The target is a putative pterin-4-alpha-carbinolamine dehydratase from Gordonia.

Target sequence: MSALPISESEAARSVPGPWQVADGVLVADYTTSNMVKGGEFVARIIDAAEELNHHPDIDLRYSTVHLALLTHSVGALTELDVELAQAISEIATELGLG

Starting nanobody (VHH) binder, numbered sequentially along the chain: QVKLQQSGGGLVQPGGSLRLSCAASESISRFIMLGWYRQAPGNQRELVATILRSGLTAYADSVKGRFTISRDNAKNTVYLQMNNLEPGDTAVYYCNLLARVGYNTLADYWGQGTQVTVSS

Predicted structure:
């Protein structure tokens, strides 16, 4: 099954901060304070991505995690990108990340 | 093995409405994505509407504002409400469910197809 493209404006209004659309990609930066907390965040993100069979680009740094979402097979943002961003936002809330 | 049974198609005049149904033989609560495709003669099958487990929906530009996908988990059924039908909507419509059926294994399940004909 494929996925359907959605507009950048539709994607942007379907996700909470810190998510935003930049150059056609759905991105977010999270401050995690230290690598241990960042690792916990990334582990939870991987679980969600595996469940949806849809995966982000993840850049784990000492005190931050940068995330980028795009549906490469479609060449655009799709509902899968929004769903994963929403799931990640819930994980962030559970871990006390702002 | 999930079985999908479709119903609800037929012949309709332009501007009319139809509701397609697709009943699954087991629970749809764990499916990653449910969708409707259509195929007109001589064309490739095209995806027209999707609904995710979360309830998020997406539509092809050609049907946006006219078609609505929905589901009823208690009845294990997905629906496509088609309003303001046009001759260009004439096609065989297929429901499709994407499921995880094993570790790193996905499966697509397809309904038998339902003819929709918008008479000119």
């Amino acid at each position: 099954m494929s996925a359907l493209p959605i507009s950048e404006s539709e994607a942007a209004r379907s996700v909470p901060g810190p998510w935003q659309v930049a150059d056609g990609v759905l991105v977010a930066d999270y401050t995690t304070s230290n690598m241990v907390k960042g690792g916990e965040f990334v582990a939870r993100i991987i679980d969600a991505a595996e469940e949806l069979n849809h995966h982000p680009d993840i850049d784990l740094r000492y005190s931050t995690v940068h995330l980028a979402l795009l549906t490469h097979s479609v060449g655009a943002l799709t509902e899968l990108d929004v769903e994963l961003a929403q799931a990640i936002s819930e994980i962030a809330t559970e871990l006390g990340l702002g | 093995q999930v079985k999908l049974q479709q119903s609800g198609g037929g012949l309709v005049q332009p501007g009319g409405s139809l509701r397609l149904s697709c009943a699954a033989s087991e629970s749809i609560s764990r499916f990653i994505m449910l969708g409707w495709y259509r195929q007109a003669p001589g064309n490739q099958r095209e995806l027209v509407a999707t609904i995710l487990r979360s309830g998020l929906t997406a539509y092809a530009d050609s049907v946006k504002g006219r078609f609505t996908i929905s589901r009823d988990n208690a009845k294990n059924t997905v629906y496509l409400q088609m309003n303001n039908l046009e001759p260009g909507d004439t096609a065989v419509y297929y429901c499709n469910l994407l499921a995880r059926v094993g570790y790193n294994t996905l499966a697509d399940y397809w309904g038998q197809g339902t003819q929709v004909t918008v008479s000119s």

All structures and binding outcomes here are computed predictions, not measurements.

## Variant 1: M33Q

What happens when M33Q puts a polar amide in CDR1, where the binder's methionine rests against target M1 and L80?

The predicted effect is strongly negative, and no reliable binding pose emerges. Glutamine has a similar reach to methionine but is probably a poorer partner for these two hydrophobic side chains, at least with the rest of the binder unchanged.

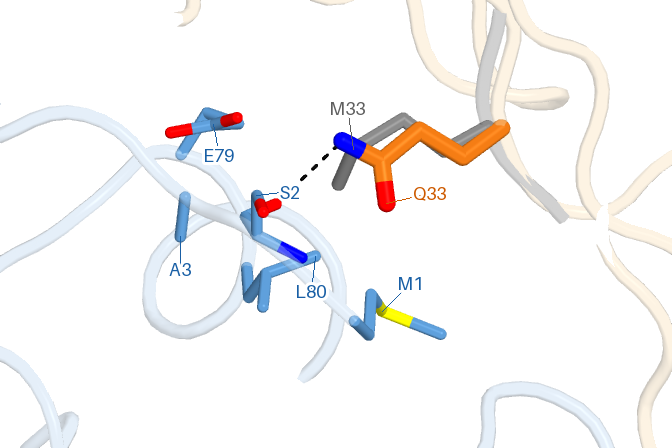
M33Q is shown near target M1, S2 and L80, with the old side chain gray, the new one orange and target residues blue. In every panel, a dashed line is a polar contact in that particular model; the description keeps to bonds found in a majority of the models.

## Variant 2: L106D

Binder L106, in CDR3, lies against target N53. How does the design fare with L106D?

This mutation has a large negative predicted effect, leaving the binder's placement uncertain. Aspartate offers less nonpolar surface than leucine, and its charge may be costly to shield from water at the interface.

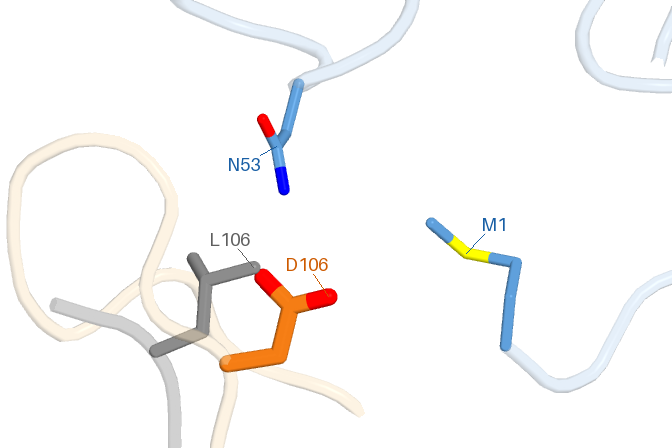
L106D is shown beside target M1 and N53.

## Variant 3: Y59V

Binder Y59, in CDR2, only grazes target L4. What does Y59V do?

The predicted effect is positive, and this variant becomes the baseline. Valine has equally little contact with L4, but binder S54 now nestles against target E83 and adds a backbone hydrogen bond to it. The benefit may be indirect, arising from how CDR2 settles.

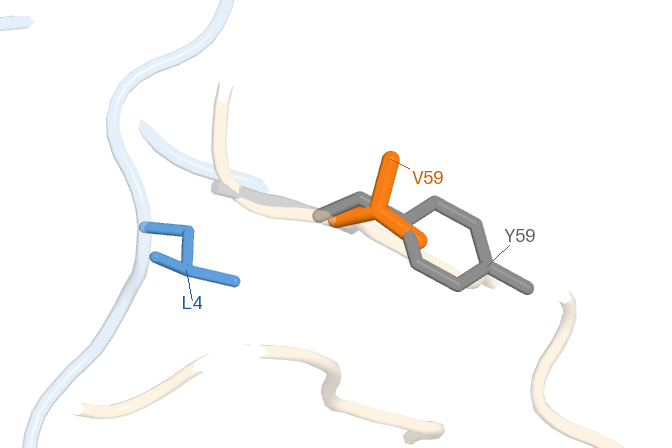
Y59V appears next to target L4.

## Variant 4: M33Y

What if M33Y brings an aromatic ring to the binder position that contacts target M1 and L80?

Here the predicted effect is negative, so methionine stays. Tyrosine keeps the M1 contact and hydrogen bonds to the backbone of target S2, while binder R100 gains a salt bridge with target E51. The L80 contact disappears, however, suggesting that the new polar bonds do not repay the lost hydrophobic packing.

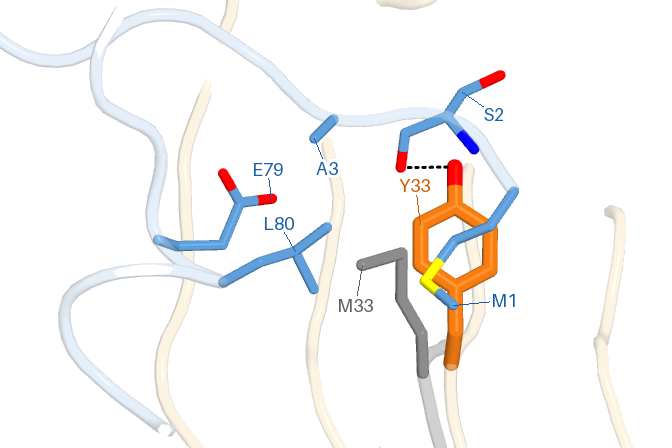
M33Y is drawn with target M1, S2 and L80.

## Variant 5: S54K and L106Y

Binder S54 hydrogen bonds to target E83 and sits against it, while binder L106 meets target N53. What comes of combining S54K and L106Y?

The pair is strongly negative in its predicted effect and yields no dependable pose. Lysine could complement glutamate in charge, but may be too long for the close fit that serine makes. The bulkier tyrosine could also be responsible.

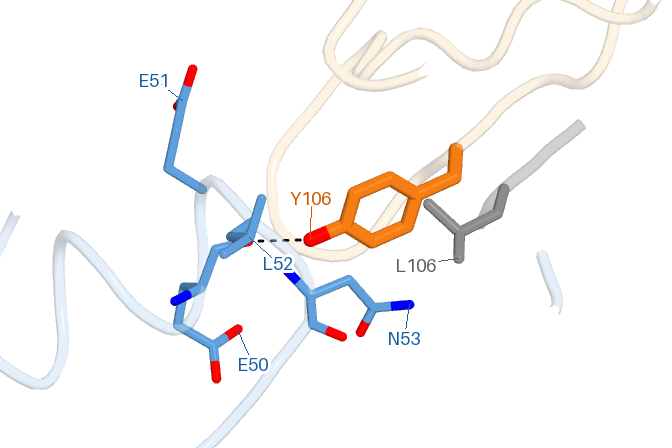
L106Y is shown with target E50, E51, L52 and N53.

## Variant 6: G35F and D108F

Binder G35 in CDR1 and D108 in CDR3 each brush target M1. How do G35F and D108F affect the design?

Their predicted effect is strongly negative, and the complex cannot be modelled with confidence. Although phenylalanine often pairs well with methionine, there may be no room for a ring in place of glycine. The two mutations' contributions cannot be separated.

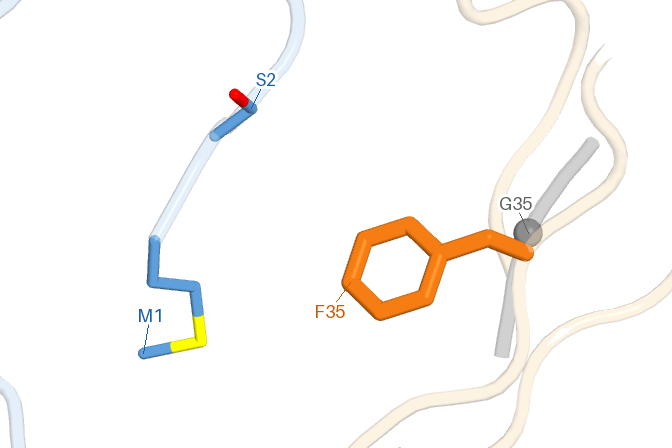
G35F appears beside target M1 and S2.

## Variant 7: R100V and D108R

Binder R100 hydrogen bonds to the backbone of target E50, and binder D108 lightly touches target M1. What follows from R100V with D108R?

The predicted effect is large and negative, with no trustworthy pose. Valine's side chain cannot donate the hydrogen bond to E50, which is one plausible cost. Reversing the charge at position 108 might also disturb CDR3.

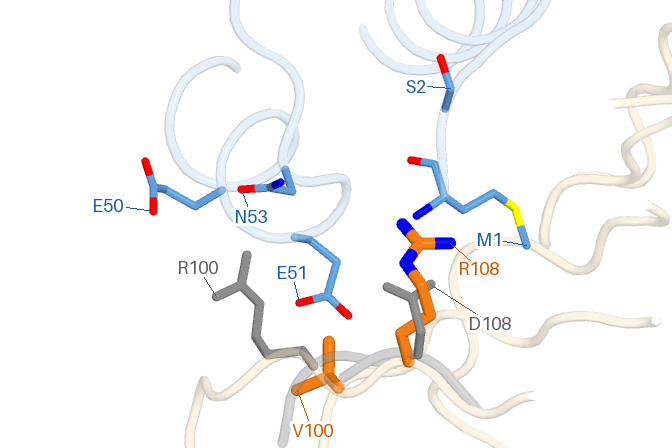
R100V and D108R are overlaid on the earlier design's pose, near target M1, E50 and N53.

## Variant 8: I32H and A58R

In the baseline, binder I32 skims target E51 and L52, while binder A58 fits against target L4 and E79. What do I32H and A58R do together?

They have a strongly negative predicted effect, and no convincing arrangement is found. Arginine might pair with E79, but could easily overfill a space occupied by alanine. The more polar histidine may contribute too.

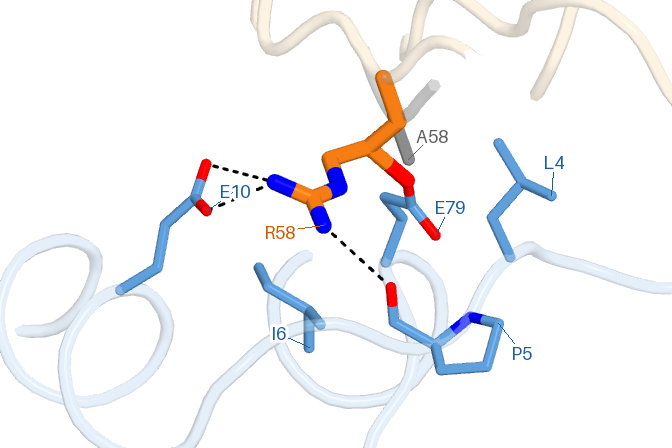
A58R is shown among target L4, P5, I6, E10 and E79.

## Variant 9: I32A, G35M and L52I

The binder's L52, in CDR2, lies across target E79, L80 and E83. Binder I32 has faint contact with target E51 and L52, as binder G35 does with target M1. How do I32A, G35M and L52I fare?

Together their predicted effect is strongly negative, and the pose is unresolved. Isoleucine branches closer to the backbone than leucine and may fit the target helix less well, though either CDR1 mutation could also account for the result.

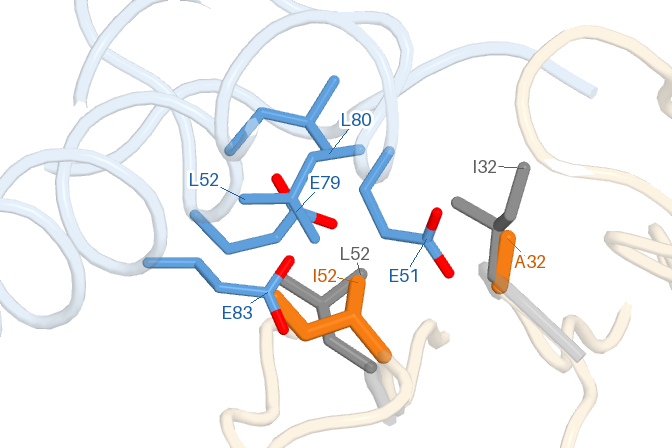
L52I and I32A are laid onto the earlier design's pose, with target E51, L52, E79, L80 and E83.

## Variant 10: M33Q, L34T and L98V

Binder M33 contacts target M1 and L80. That same M1 is grazed by binder L34 and pressed by binder L98. What is the result of M33Q, L34T and L98V?

The predicted effect is roughly neutral, and the baseline stands. Q33 and V98 both contact M1, and Q33 hydrogen bonds to the backbone of target S2 but misses L80. T34 has no consistent target contact. Elsewhere, binder I32 gains contact with M1, binder T50 trades its hydrogen bond to target E79 for packing, and binder S54 loses its packing against target E83. Since M33Q alone is strongly unfavorable in the starting design, the accompanying mutations or the inherited Y59V appear to compensate.

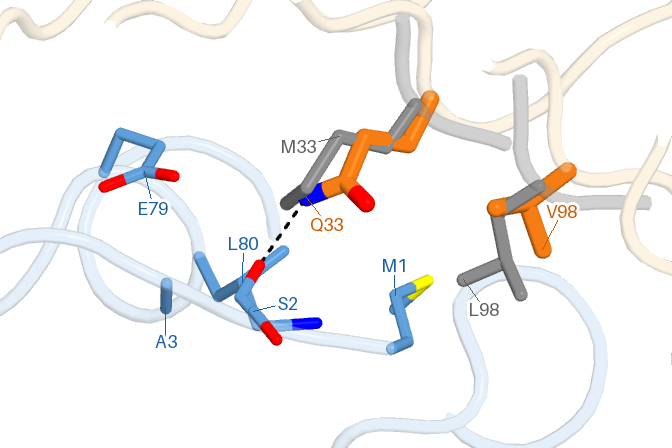
M33Q and L98V are drawn near target M1, S2 and L80.

## Variant 11: V59Y, L98I and A99E

Binder V59 brushes target L4, binder L98 rests on target M1, and binder A99 has no regular target partner. What happens with V59Y, L98I and A99E?

The combination has a negative predicted effect. Each new residue makes much the same contacts as the old one, but binder S54 no longer sits snugly against target E83. That packing arrives with Y59V, so the reversion is a reasonable suspect, though it is not isolated here.

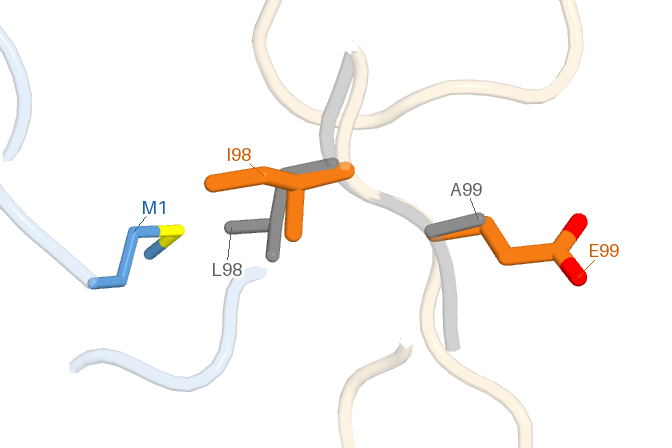
L98I and A99E are shown with target M1.

## Variant 12: R100K and Y103H

In CDR3, binder R100 bonds to the backbone of target E50, while Y103 has no lasting contact with the target. What do R100K and Y103H bring?

Their predicted effect is positive, and both enter the baseline. K100 lies against target E50 and N53, forming a salt bridge with the first and a hydrogen bond with the second. H103 just reaches E50. Lysine seems to position its charge well for this polar patch, although histidine may share the credit.

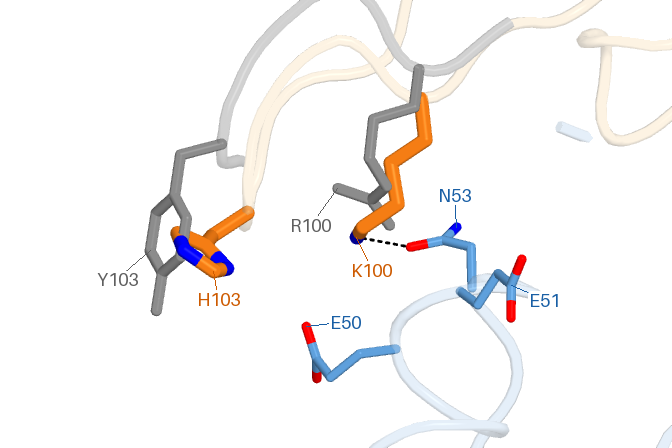
R100K and Y103H appear with target E50, E51 and N53.

## Variant 13: L98V

What does L98V do alone, shortening a binder side chain that leans on target M1?

The predicted effect is positive, so V98 is carried forward. Valine makes only glancing contact with M1, and the contacts do not explain the gain. A smaller side chain may let neighboring residues settle more comfortably.

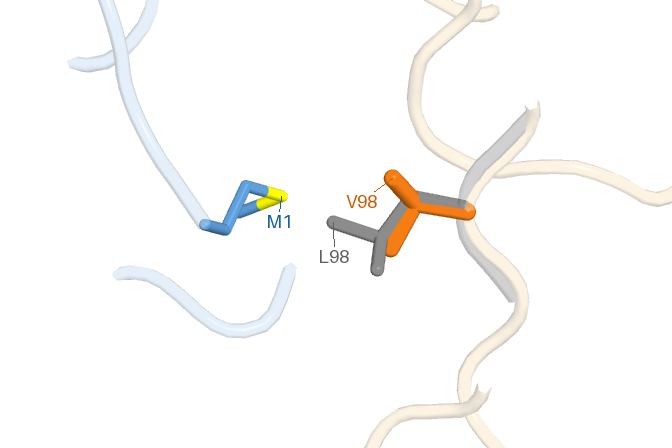
L98V is shown beside target M1.

## Variant 14: L52F

The binder's L52 sits against target E79, L80 and E83. How does this site respond to L52F?

A strongly negative predicted effect follows, with no well-defined pose. Phenylalanine is also hydrophobic, so its size and shape are the likelier problem. This suggests a close fit around leucine, consistent with the variant containing L52I.

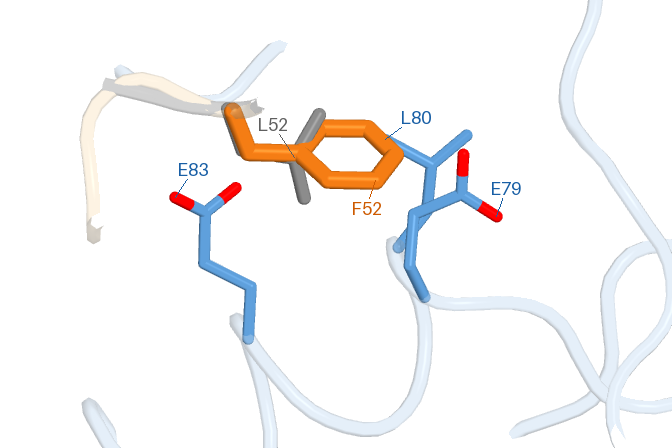
L52F is superimposed on the earlier design's pose, beside target E79, L80 and E83.

## Variant 15: L56I and H103Y

Binder L56, in CDR2, contacts target V82 and E83, and in the current baseline binder H103 hydrogen bonds to target E50. What comes of L56I with H103Y?

The pair has a positive predicted effect and sets a new baseline. I56 retains both of leucine's partners, while the restored Y103 rests against E50 in place of the hydrogen bond. Isoleucine may suit the helix surface better, but either mutation could supply the gain.

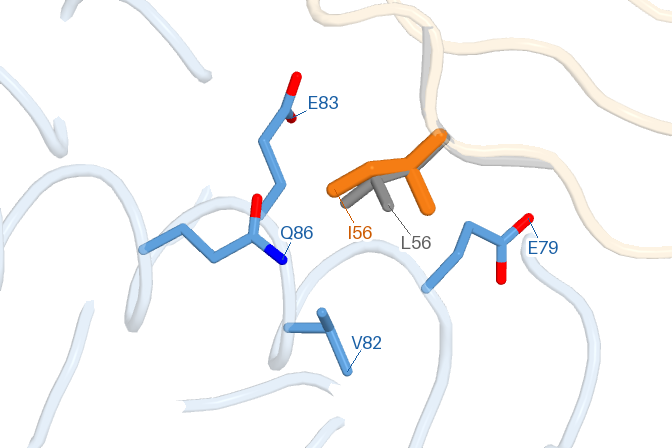
L56I is drawn with target E79, V82, E83 and Q86.

## Variant 16: I32L, I56A and K100R

Binder I32 now meets target M1, and binder I56 covers target V82 and E83. Binder K100 has a salt bridge to target E50 and hydrogen bonds to its backbone and to target N53. What if I32L, I56A and K100R are combined?

The predicted effect is strongly negative, and the binder cannot be placed reliably. Alanine probably gives up packing on V82, and arginine may not reproduce lysine's bonds. Earlier baselines accommodate R100, which makes I56A a plausible but unproven cause.

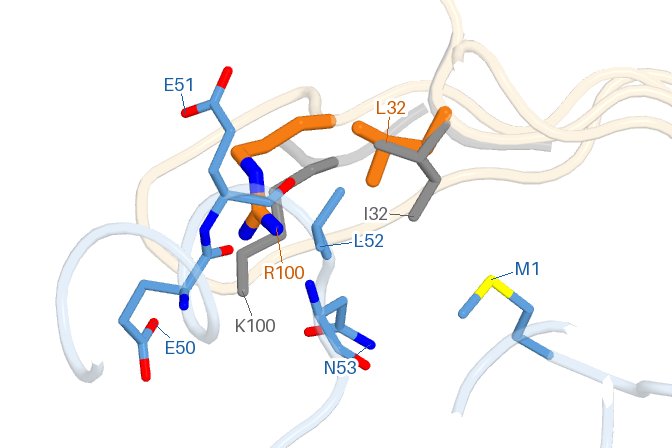
K100R and I32L are overlaid on the earlier design's pose, near target M1, E50 and N53.

## Variant 17: L52T and R53M

Binder L52 contacts target E79, L80 and E83, while its neighbor R53 forms a salt bridge with target E51. How does the design respond to L52T and R53M?

The predicted effect is large and negative, without a credible pose. Threonine offers less hydrophobic surface, and uncharged methionine cannot form the salt bridge. Either loss could undermine CDR2's hold.

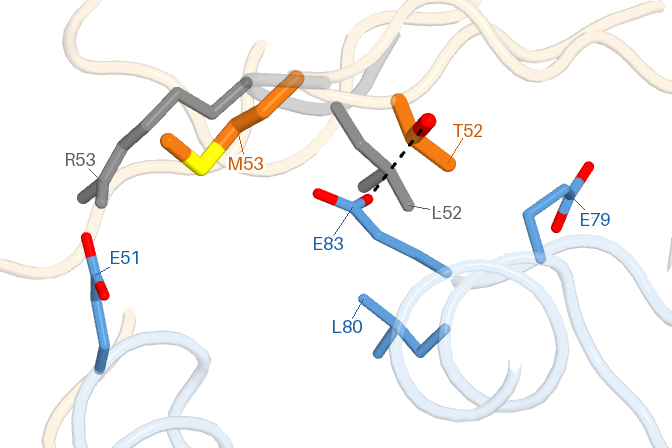
L52T and R53M are shown with target E51, E79, L80 and E83.

## Variant 18: I56T and Y103S

Binder I56 lies against target V82 and E83, and binder Y103 against target E50. What happens with the smaller, polar side chains of I56T and Y103S?

This pairing has a strongly negative predicted effect. T56 touches target E79 and hydrogen bonds to E83 but loses V82, while S103 scarcely reaches E50. Binder K100 also loses its salt bridge and hydrogen bond to E50, and binder S54 its packing on E83. Both patches appear to loosen, so neither mutation can be singled out.

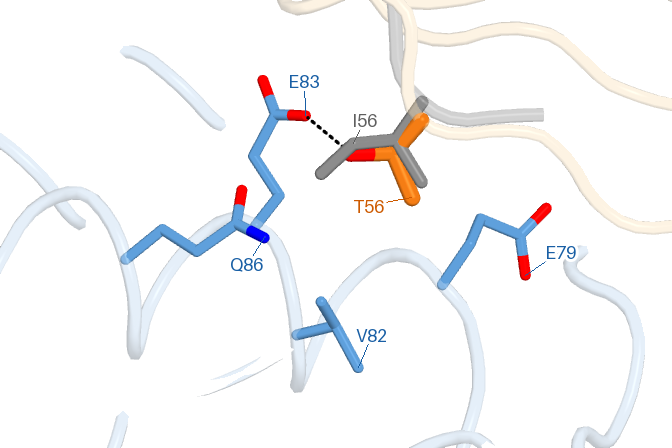
I56T appears among target E79, V82, E83 and Q86.

## Variant 19: I32L, V59L and Y103V

Binder I32 rests on target M1, binder V59 skims target L4, and binder Y103 leans on target E50. What do I32L, V59L and Y103V do together?

The predicted effect is positive, and all three are kept. L32 spans target M1 and L52, and binder M33 adds contact with target S2. L59 still only brushes L4, and V103 lightly touches target E50 and N53. Broader CDR1 packing may explain the gain, though no variant tests I32L alone.

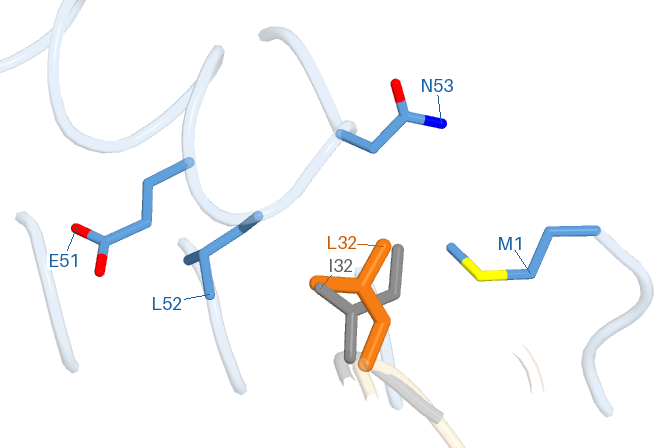
I32L is shown with target M1, E51, L52 and N53.

## The resulting design

Which design comes out best? Variant 19 does, with a strongly positive predicted effect relative to the start and a confidently modelled interface. It carries I32L, L56I, Y59L, L98V, R100K and Y103V.

Final sequence: QVKLQQSGGGLVQPGGSLRLSCAASESISRFLMLGWYRQAPGNQRELVATILRSGITALADSVKGRFTISRDNAKNTVYLQMNNLEPGDTAVYYCNLVAKVGVNTLADYWGQGTQVTVSS

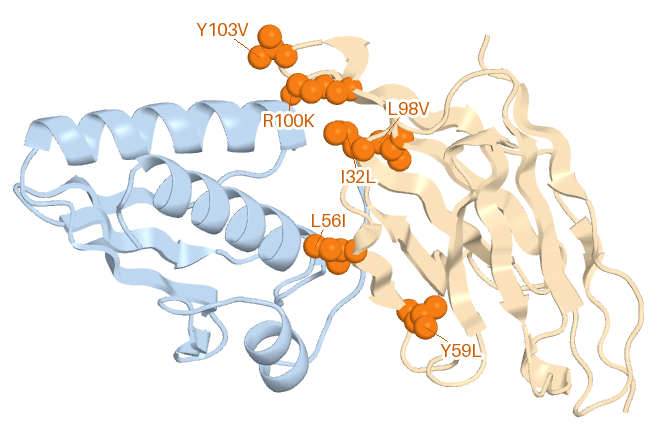
The whole final complex is shown with the target pale blue, the binder pale orange and side chains that differ from the start as orange spheres.

## What does this target want from a binder?

Along the target helix bearing E79, L80, V82 and E83, the predictions favor a closely fitted CDR2: leucine at 52, a branched hydrophobic residue such as isoleucine at 56, and a small alanine at 58. Short hydroxyl side chains, binder T50 and S54, supply hydrogen bonds to the glutamates.

Around the target's N-terminus, they favor nonpolar side chains at binder L32, M33, L47 and L106, with valine preferred over leucine at 98. The target's other acidic sites meet basic residues: binder R53 pairs with target E51, framework K64 pairs with target E10, and binder K100 hydrogen bonds to the target's E50 backbone and N53. Binder L47, T50 and K64 are never varied, so their roles rest on modelled contacts alone.

The predictions argue against tyrosine at binder position 33, phenylalanine at 52 and aspartate at 106. Less directly, because the evidence comes from combined mutations, they discourage bulk at 35, 54 and 58, small or polar residues at 56, and loss of positive charge at 53 or 100.